The binder covers a mostly helical surface on a MarR family DNA-binding transcriptional regulator from Bacteroidota. Hydrophobic side chains lie there among polar and basic ones, with strand and loop residues alongside.

Target sequence: MKDFALELGCLGFTMRLKRLADALIQDGKRMYKELGVDIEPNWYVIFRLLKREGEMSVTEISERIGMAHPSVIALTNKMMKAGYLSSNQCTDDSRRRLLNLSDKALEALPQLEEIWNAGERGVINALEGTNTMEILSLIEQRFSEKGFRERTIEELNKNS

The starting binder has 82 residues: NNAELIVDLFQEFYFEFSDADDDDQVDVLEKFVDDVEENFQVSDELRKIFKNFAKMIKDADDDVDKDDLIDFFELVYDEIMQ

In silico complex, binder last:
């Protein structure tokens, strides 16, 4: 009922975005549990990437999805322990390790893709008429061009 | 390249460390340190980073967690890539 984050005006922007993202991630976890699927929501991008591109190193994954190296390592290690990824030494360089989808992952993919396609249809329905994806892209573009730090410093300088 | 090599070394370290019993974790770290020393010039600051993490492993109160490992990687990576 009373949500103090709404009272913060535009300065509450970052908190409201994080709060919404966290809620959607939590809801996704409940969805997978109810469907009897033992994956986490953030594994989706790794499944899609490796299915499309084939085996990749952690560095290549990091570059393609824009995640820091240690975050990719932790994420893919968890997927490996769950049995969805395998690692192999590179044929040309025995010190390089490539990650690939395991047989368990390949067998699960038809079901997972069905769930993800249904999830996409659900998001399309929820966002219908809102222009949310366009607005999100615009926000991303504006803050990549001039971030919160720079914008704040500029406003502070207007008072001097 | 150097960035890919340190990432590959840490990936192997992370996997082995995550599976190791407490008694074996120091041995896994020592293997990682040896691998880094074979492939990179190791500064005094990097040696300090290794020693501090070894001390963290040996201190008894809490197990080393994922965030500790991520922090350790970032310190090592930043020092090597200077």
């Amino acid at each position: 009922m009373k949500d103090f984050a709404l009272e913060l005006g535009c300065l509450g922007f970052t908190m409201r975005l994080k709060r919404l993202a966290d809620a959607l991630i939590q809801d996704g976890k409940r969805m997978y549990k109810e469907l009897g699927v033992d994956i986490e929501p953030n594994w989706y991008v790794i499944f899609r990437l490796l299915k499309r591109e084939g085996e990749m190193s952690v560095t290549e994954i990091s570059e393609r999805i824009g995640m820091a190296h240690p975050s990719v390592i932790a994420l893919t290690n968890k997927m490996m322990k769950a049995g969805y990824l395998s690692s192999n030494q590179c044929t040309d360089d025995s010190r390089r390790r490539l990650l690939n989808l395991s047989d368990k992952a390949l067998e699960a993919l038809p079901q997972l893709e069905e769930i993800w396609n249904a999830g996409e249809r659900g998001v399309i329905n929820a966002l219908e008429g809102t222009n949310t994806m366009e607005i999100l892209s615009l926000i991303e573009q504006r803050f990549s061009e001039k971030g919160f730090r720079e914008r704040t410093i500029e406003e502070l300088n207007k008072n001097s | 390249n150097n960035a890919e090599l340190i990432v590959d070394l840490f990936q192997e370290f992370y996997f082995e460390f995550s599976d190791a019993d407490d008694d074996d974790q120091v041995d896994v770290l020592e293997k990682f340190v040896d691998d880094v020393e074979e492939n990179f010039q190791v500064s005094d600051e990097l040696r300090k980073i290794f020693k501090n993490f070894a001390k963290m492993i040996k201190d008894a109160d809490d197990d080393v967690d994922k965030d500790d490992l991520i922090d350790f990687f970032e310190l090592v990576y930043d020092e090597i890539m200077q």

Binder helix 1 runs across target V58, I73 and N77, with target R95 and R96 near its beginning and K81 near its end. Binder helix 4 lies against target H69, P70 and A74, and helix 2 reaches target R95. All structures and binding effects here are computed, not measured, and may be mistaken. Replacements always refer to the binder, and each round builds on the current lead, initially the starting design.

## Round 1: F73L

Binder F73, in helix 4, rests against target H69 and P70. Note on F73L: predicted binding stays about the same, and the lead is unchanged.

Leucine keeps P70 but loses H69. Elsewhere, binder F10 settles against target P70 and I73, while the salt bridge from binder E4 to target R96 is among the contacts lost. The aromatic ring appears dispensable, perhaps because neighbours compensate.

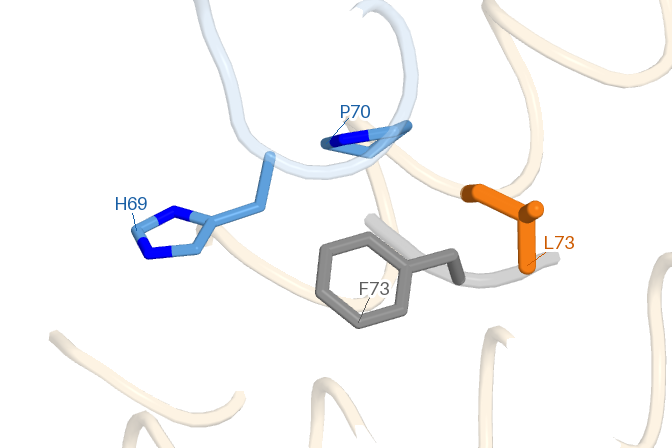
F73L beside target H69 and P70, with the old side chain gray, the new one orange and target residues blue. Throughout, dashed lines are the polar contacts of just the one model drawn; the text counts only contacts that most of the models share.

## Round 2: F10H

Binder F10, in helix 1, only grazes target I73 in the current lead. After F10H, the binder is predicted to hold the target more loosely, so phenylalanine stays.

The variant has no reliable modelled placement from which to read contacts. Histidine is more polar and may suit these hydrophobic surroundings poorly, or support the binder's own fold less well.

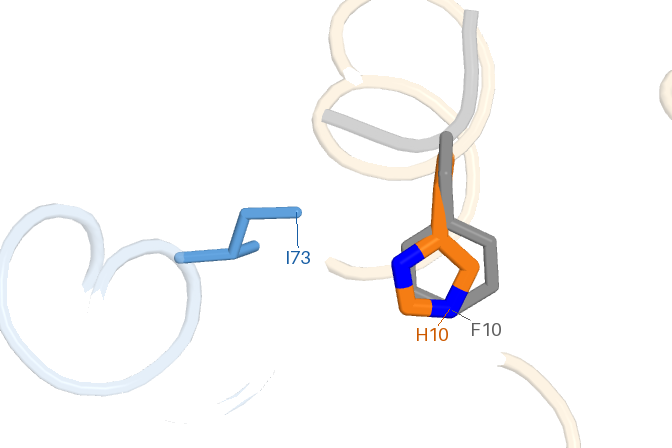
F10H beside target I73.

## Round 3: E4Q and L5K

In helix 1, binder E4 lies against target T59 and forms a salt bridge with R96, while binder L5 touches target R95. Together, E4Q and L5K seem to diminish predicted affinity, and both are dropped.

The binding geometry becomes uncertain. Removing a negative charge and adding a positive one beside two target arginines is plausibly unfavourable, though either replacement could be responsible.

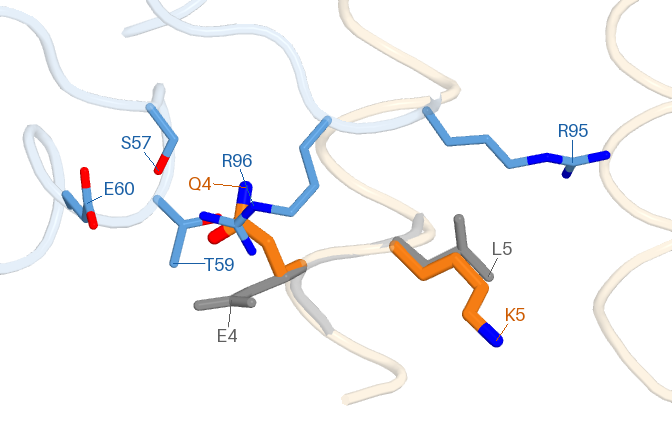
E4Q and L5K laid onto the earlier design's pose, near target T59, R95 and R96.

## Round 4: L5V, Q11N, Y14F and N39D

Binder L5 and N39 meet target R95, through packing and a hydrogen bond respectively. Binder Q11 touches target V58 and I73, and binder Y14 covers target I73, A74 and N77. This set of replacements is a predicted loss for binding and is left behind.

No dependable arrangement emerges. Shortening positions 5 and 11 might loosen the packing of helix 1, but the individual effects cannot be separated.

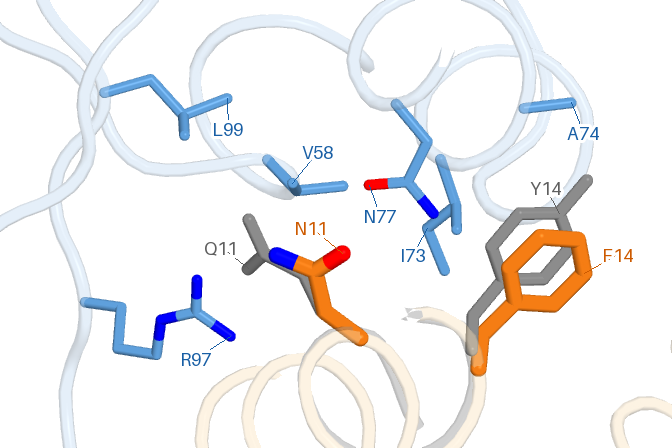
Y14F and Q11N among target V58, I73, A74 and N77.

## Round 5: S18T

Binder S18, late in helix 1, has a backbone hydrogen bond with target K81. The S18T replacement enhances predicted affinity for the target, giving a new lead.

Threonine keeps that bond and adds hydrogen bonds to target N77 and K81, although binder D19 loses its salt bridge to K81. Since this is the only replacement, it earns the credit. Its extra methyl group may hold the hydroxyl in a useful orientation.

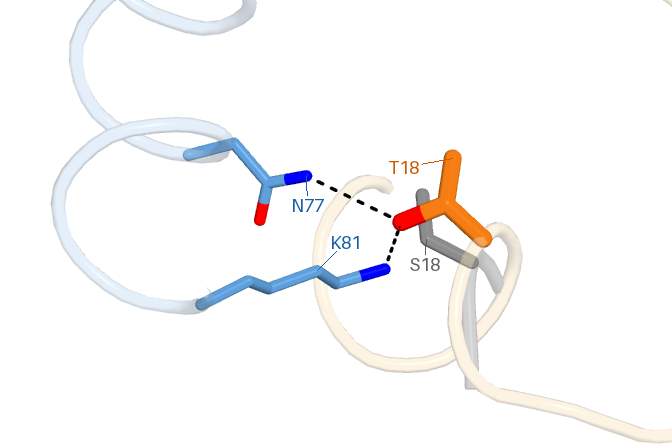
S18T beside target N77 and K81.

## Round 6: F15I, N39W, I70W and F73I

Binder F15 lies against target M80 and K81, and binder N39 hydrogen-bonds to target R95. Binder I70 and F73 both touch target P70, with F73 also reaching H69. Note on these four replacements: predicted binding falls sharply, and the lead stands.

The variant cannot be placed with confidence. Two bulky tryptophans might crowd the interface, and isoleucine may not cover what F15 did, but no single cause is established.

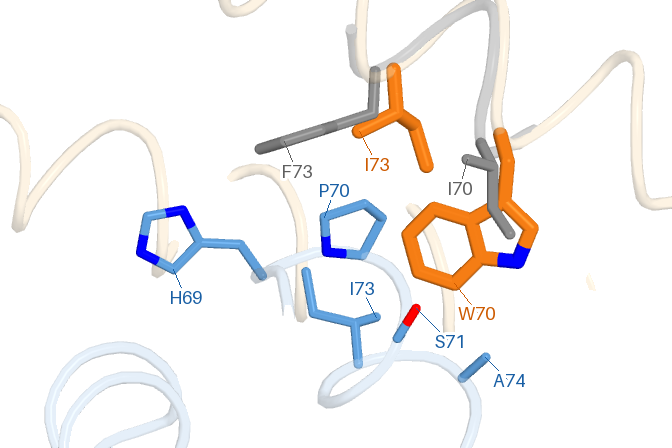
I70W and F73I laid onto the earlier design's pose, near target H69, P70, I73 and A74.

## Round 7: A3E, D8N, Q11M and Y77F

Binder A3 has no consistent partner, D8 touches target R96, Q11 meets target V58 and I73, and Y77 rests on target H69. After these replacements, the binder is expected to grip more tightly than the current lead, and all four carry forward.

Binder E3 now packs against and hydrogen-bonds to target H69, which F77 still touches. Binder N8 hydrogen-bonds to the backbone of target R95 and lies against R97. Binder M11 spans target I73 and R97, and binder E4 gains a hydrogen bond to target S57. The new polar contacts and methionine's flexible, nonpolar chain could all contribute.

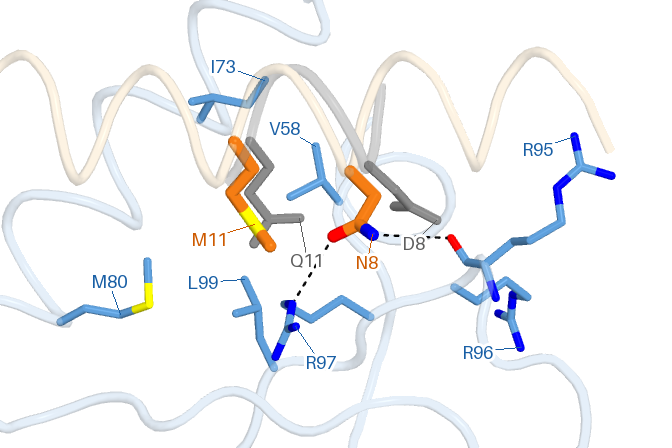
Q11M and D8N among target V58, I73, R95, R96 and R97.

## Round 8: E4R and T18A

Binder E4 pairs with target R96 and hydrogen-bonds to S57, while binder T18 bonds to target N77 and K81. E4R with T18A seems to diminish predicted affinity greatly, and neither is kept.

There is no trustworthy pose to inspect. Arginine would face a like charge and alanine has no hydroxyl, so helix 1 may lose its hold at both ends.

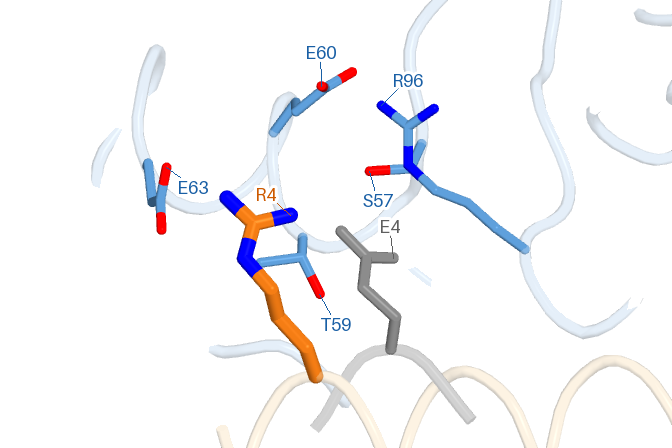
E4R near target S57, T59 and R96.

## Round 9: E4Q and F77L

Binder E4 again starts with its contacts to target S57 and R96, and binder F77 leans on target H69. The pair is a large predicted loss for binding, leaving the lead in place.

The modelled placement is again unreliable. Glutamine cannot form a salt bridge, and leucine offers histidine no aromatic face. Suspicion grows around position 4, although it has not been changed alone.

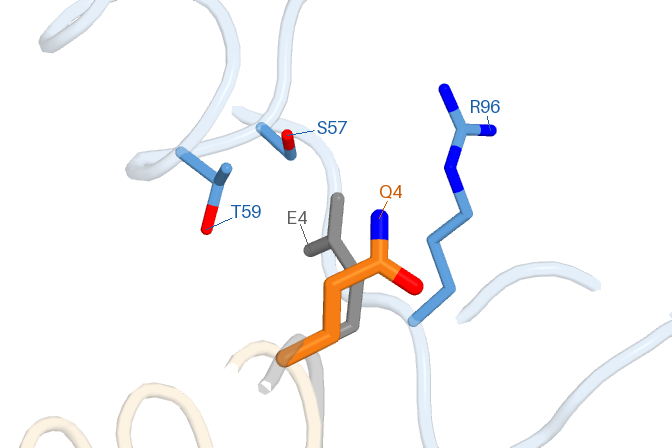
E4Q near target S57, T59 and R96.

## Round 10: Y14V and K66E

Binder Y14 covers target I73, A74 and N77, and binder K66, in helix 4, touches target A74. The double replacement enhances computed affinity and becomes the current lead.

Binder V14 retains target I73 and N77, while E66 keeps A74 and adds a salt bridge to target K78. Binder M11 gains target L99, though the E4 bond to target S57 and the F77 contact with target H69 disappear. Turning a likely repulsion from K78 into an attraction is an appealing explanation, but the smaller valine may help too.

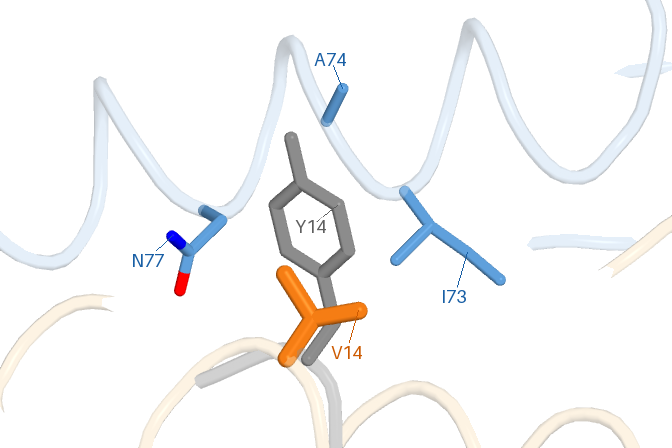
Y14V beside target I73, A74 and N77.

## Round 11: N1A, E4Q, V7F and M11Y

Binder N1 brushes target D93 and R95, and binder E4 pairs with target R96. Binder V7 touches target V58 and H69, while M11 sits among target V58, I73, R97 and L99. Note on this group: predicted binding drops steeply, and the lead is retained.

Binder A1 still brushes target R95, Q4 trades the salt bridge for a hydrogen bond to target T59, and F7 loses target V58. Binder Y11 reaches further, touching target M80 and hydrogen-bonding to T76 and the N77 backbone. Meanwhile, binder E3 and T18 lose their hydrogen bonds to target H69 and N77, respectively. The larger rings may displace helix 1, so a well-connected side chain need not mean a better interface.

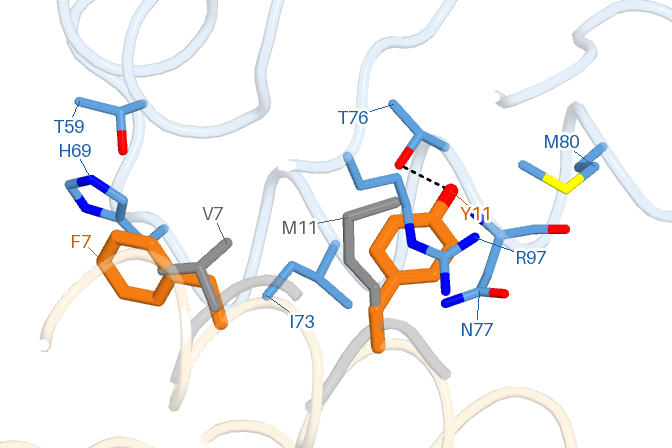
M11Y and V7F among target H69, I73, T76, N77, M80 and R97.

## Round 12: E12D and F73S

Binder E12 has no lasting target contact, while binder F73 now touches target H69, P70 and I73. After E12D and F73S, the binder is predicted to hold on more tightly, and both join the lead.

Binder D12 forms a salt bridge with target R97, and S73 touches only P70. Binder I70 gains target A74 and F77 regains target H69, while binder L5, M11 and F15 lose target R95, L99 and M80, respectively. The shorter acid may position its charge better, and serine may let helix 4 settle differently. Their shares are unknown.

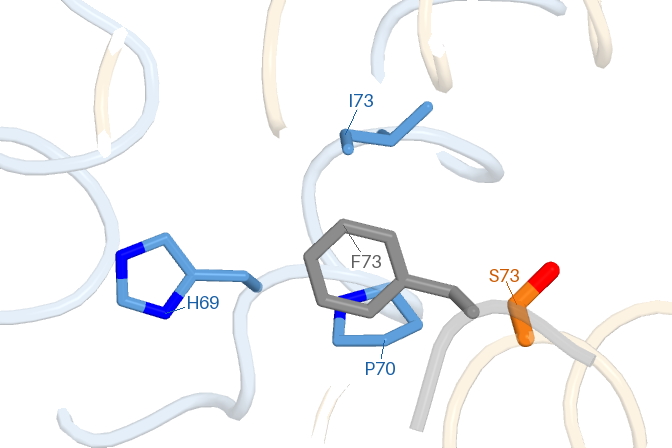
F73S beside target H69, P70 and I73.

## Round 13: D19S

In the current lead, binder D19 again has a salt bridge to target K81. D19S seems to leave predicted affinity intact and is not adopted.

Serine hydrogen-bonds to the same lysine, which suggests that a neutral polar partner is enough here.

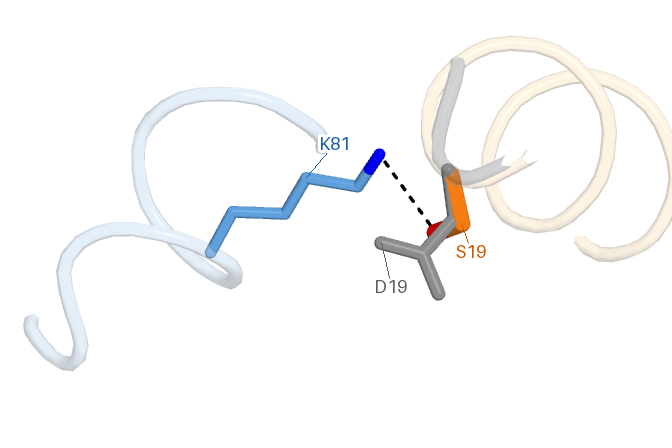
D19S beside target K81.

## Round 14: E74N

Binder E74, in helix 4, lies against target P70. E74N is roughly binding-neutral in the prediction, so glutamate remains.

Asparagine keeps the contact. Proline offers no charge to pair with, which may explain the indifference.

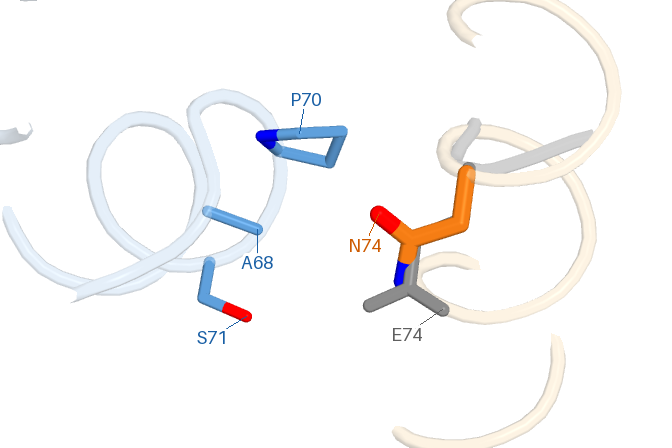
E74N near target A68, P70 and S71.

## Round 15: D27A

Binder D27, in helix 2, makes no regular contact with the target. The D27A replacement is about neutral for predicted affinity, and the lead does not change.

Alanine finds no partner either, as expected away from the interface.

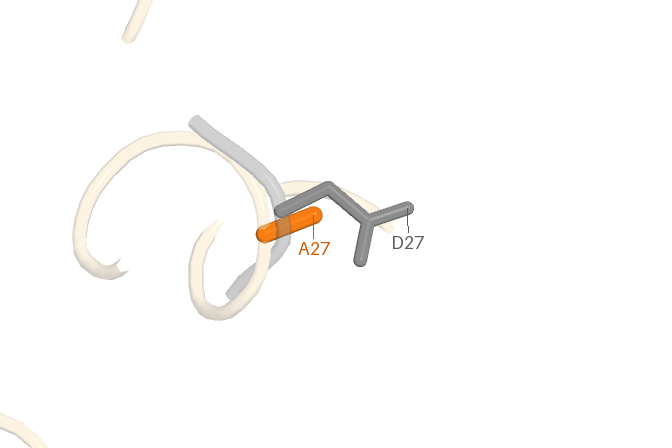
D27A, with no target residue close enough to be drawn.

## Round 16: E3S, V7A, F10W and E66D

Binder E3 hydrogen-bonds to target H69, V7 touches target V58 and H69, F10 rests on target I73, and E66 pairs with target K78. Note on these replacements: predicted binding goes down markedly, and none is kept.

Binder S3 and A7 only skim the target, and binder I70 loses target A74. Binder W10 and D66 preserve their predecessors' contacts. Lost reach at positions 3 and 7 is therefore the likeliest explanation, though it is not isolated.

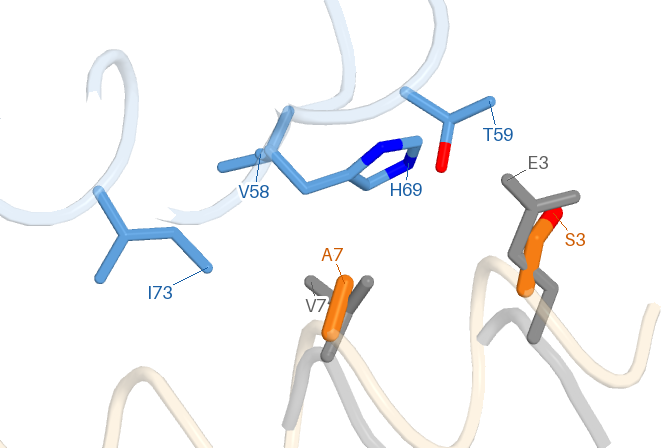
V7A and E3S near target V58, T59, H69 and I73.

## What the target asks of a binder

The best design comes from round 12 and carries A3E, D8N, Q11M, E12D, Y14V, S18T, K66E, F73S and Y77F. It is predicted to bind far better than the start, with a confidently modelled interface.

Final sequence: NNEELIVNLFMDFVFEFTDADDDDQVDVLEKFVDDVEENFQVSDELRKIFKNFAKMIKDADDDVDEDDLIDFSELVFDEIMQ

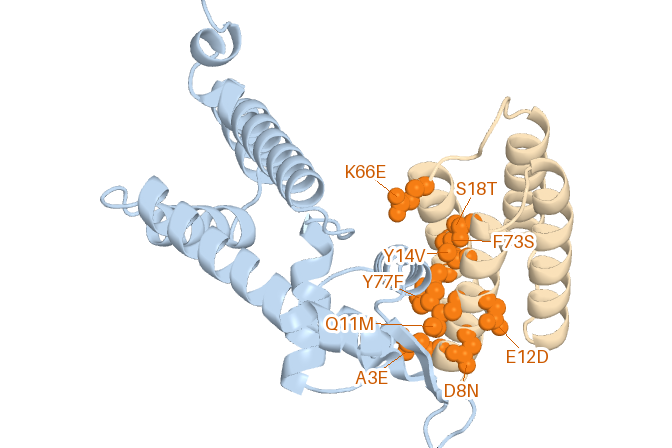
The final complex, with the target pale blue, the binder pale orange and side chains that differ from the start as orange spheres.

The predictions favor a nonpolar face on helix 1, with binder V7, F10, M11 and V14 covering the patch around target V58 and I73. Around it they favor acids facing basic residues: binder E4 with target R96, D12 with R97 and E66 with K78. Hydrogen bonds complete the rim, from binder E3 to target H69, N8 to the R95 backbone, and T18 to N77 and K81. Threonine at 18 is the only gain shown in isolation.

Binder F15 supports the contact with target K81, while I70 and F77 pack against the target's H69 to A74 stretch. Position 73 needs no ring, and positions 19 and 74 accept neutral polar side chains.

The predictions disfavor histidine at binder position 10. With less certainty, since these changes came in groups, they also argue against losing the acid at 4, shortening 3 and 7, removing the hydroxyl at 18, or crowding 7, 11 and 70 with large aromatic rings.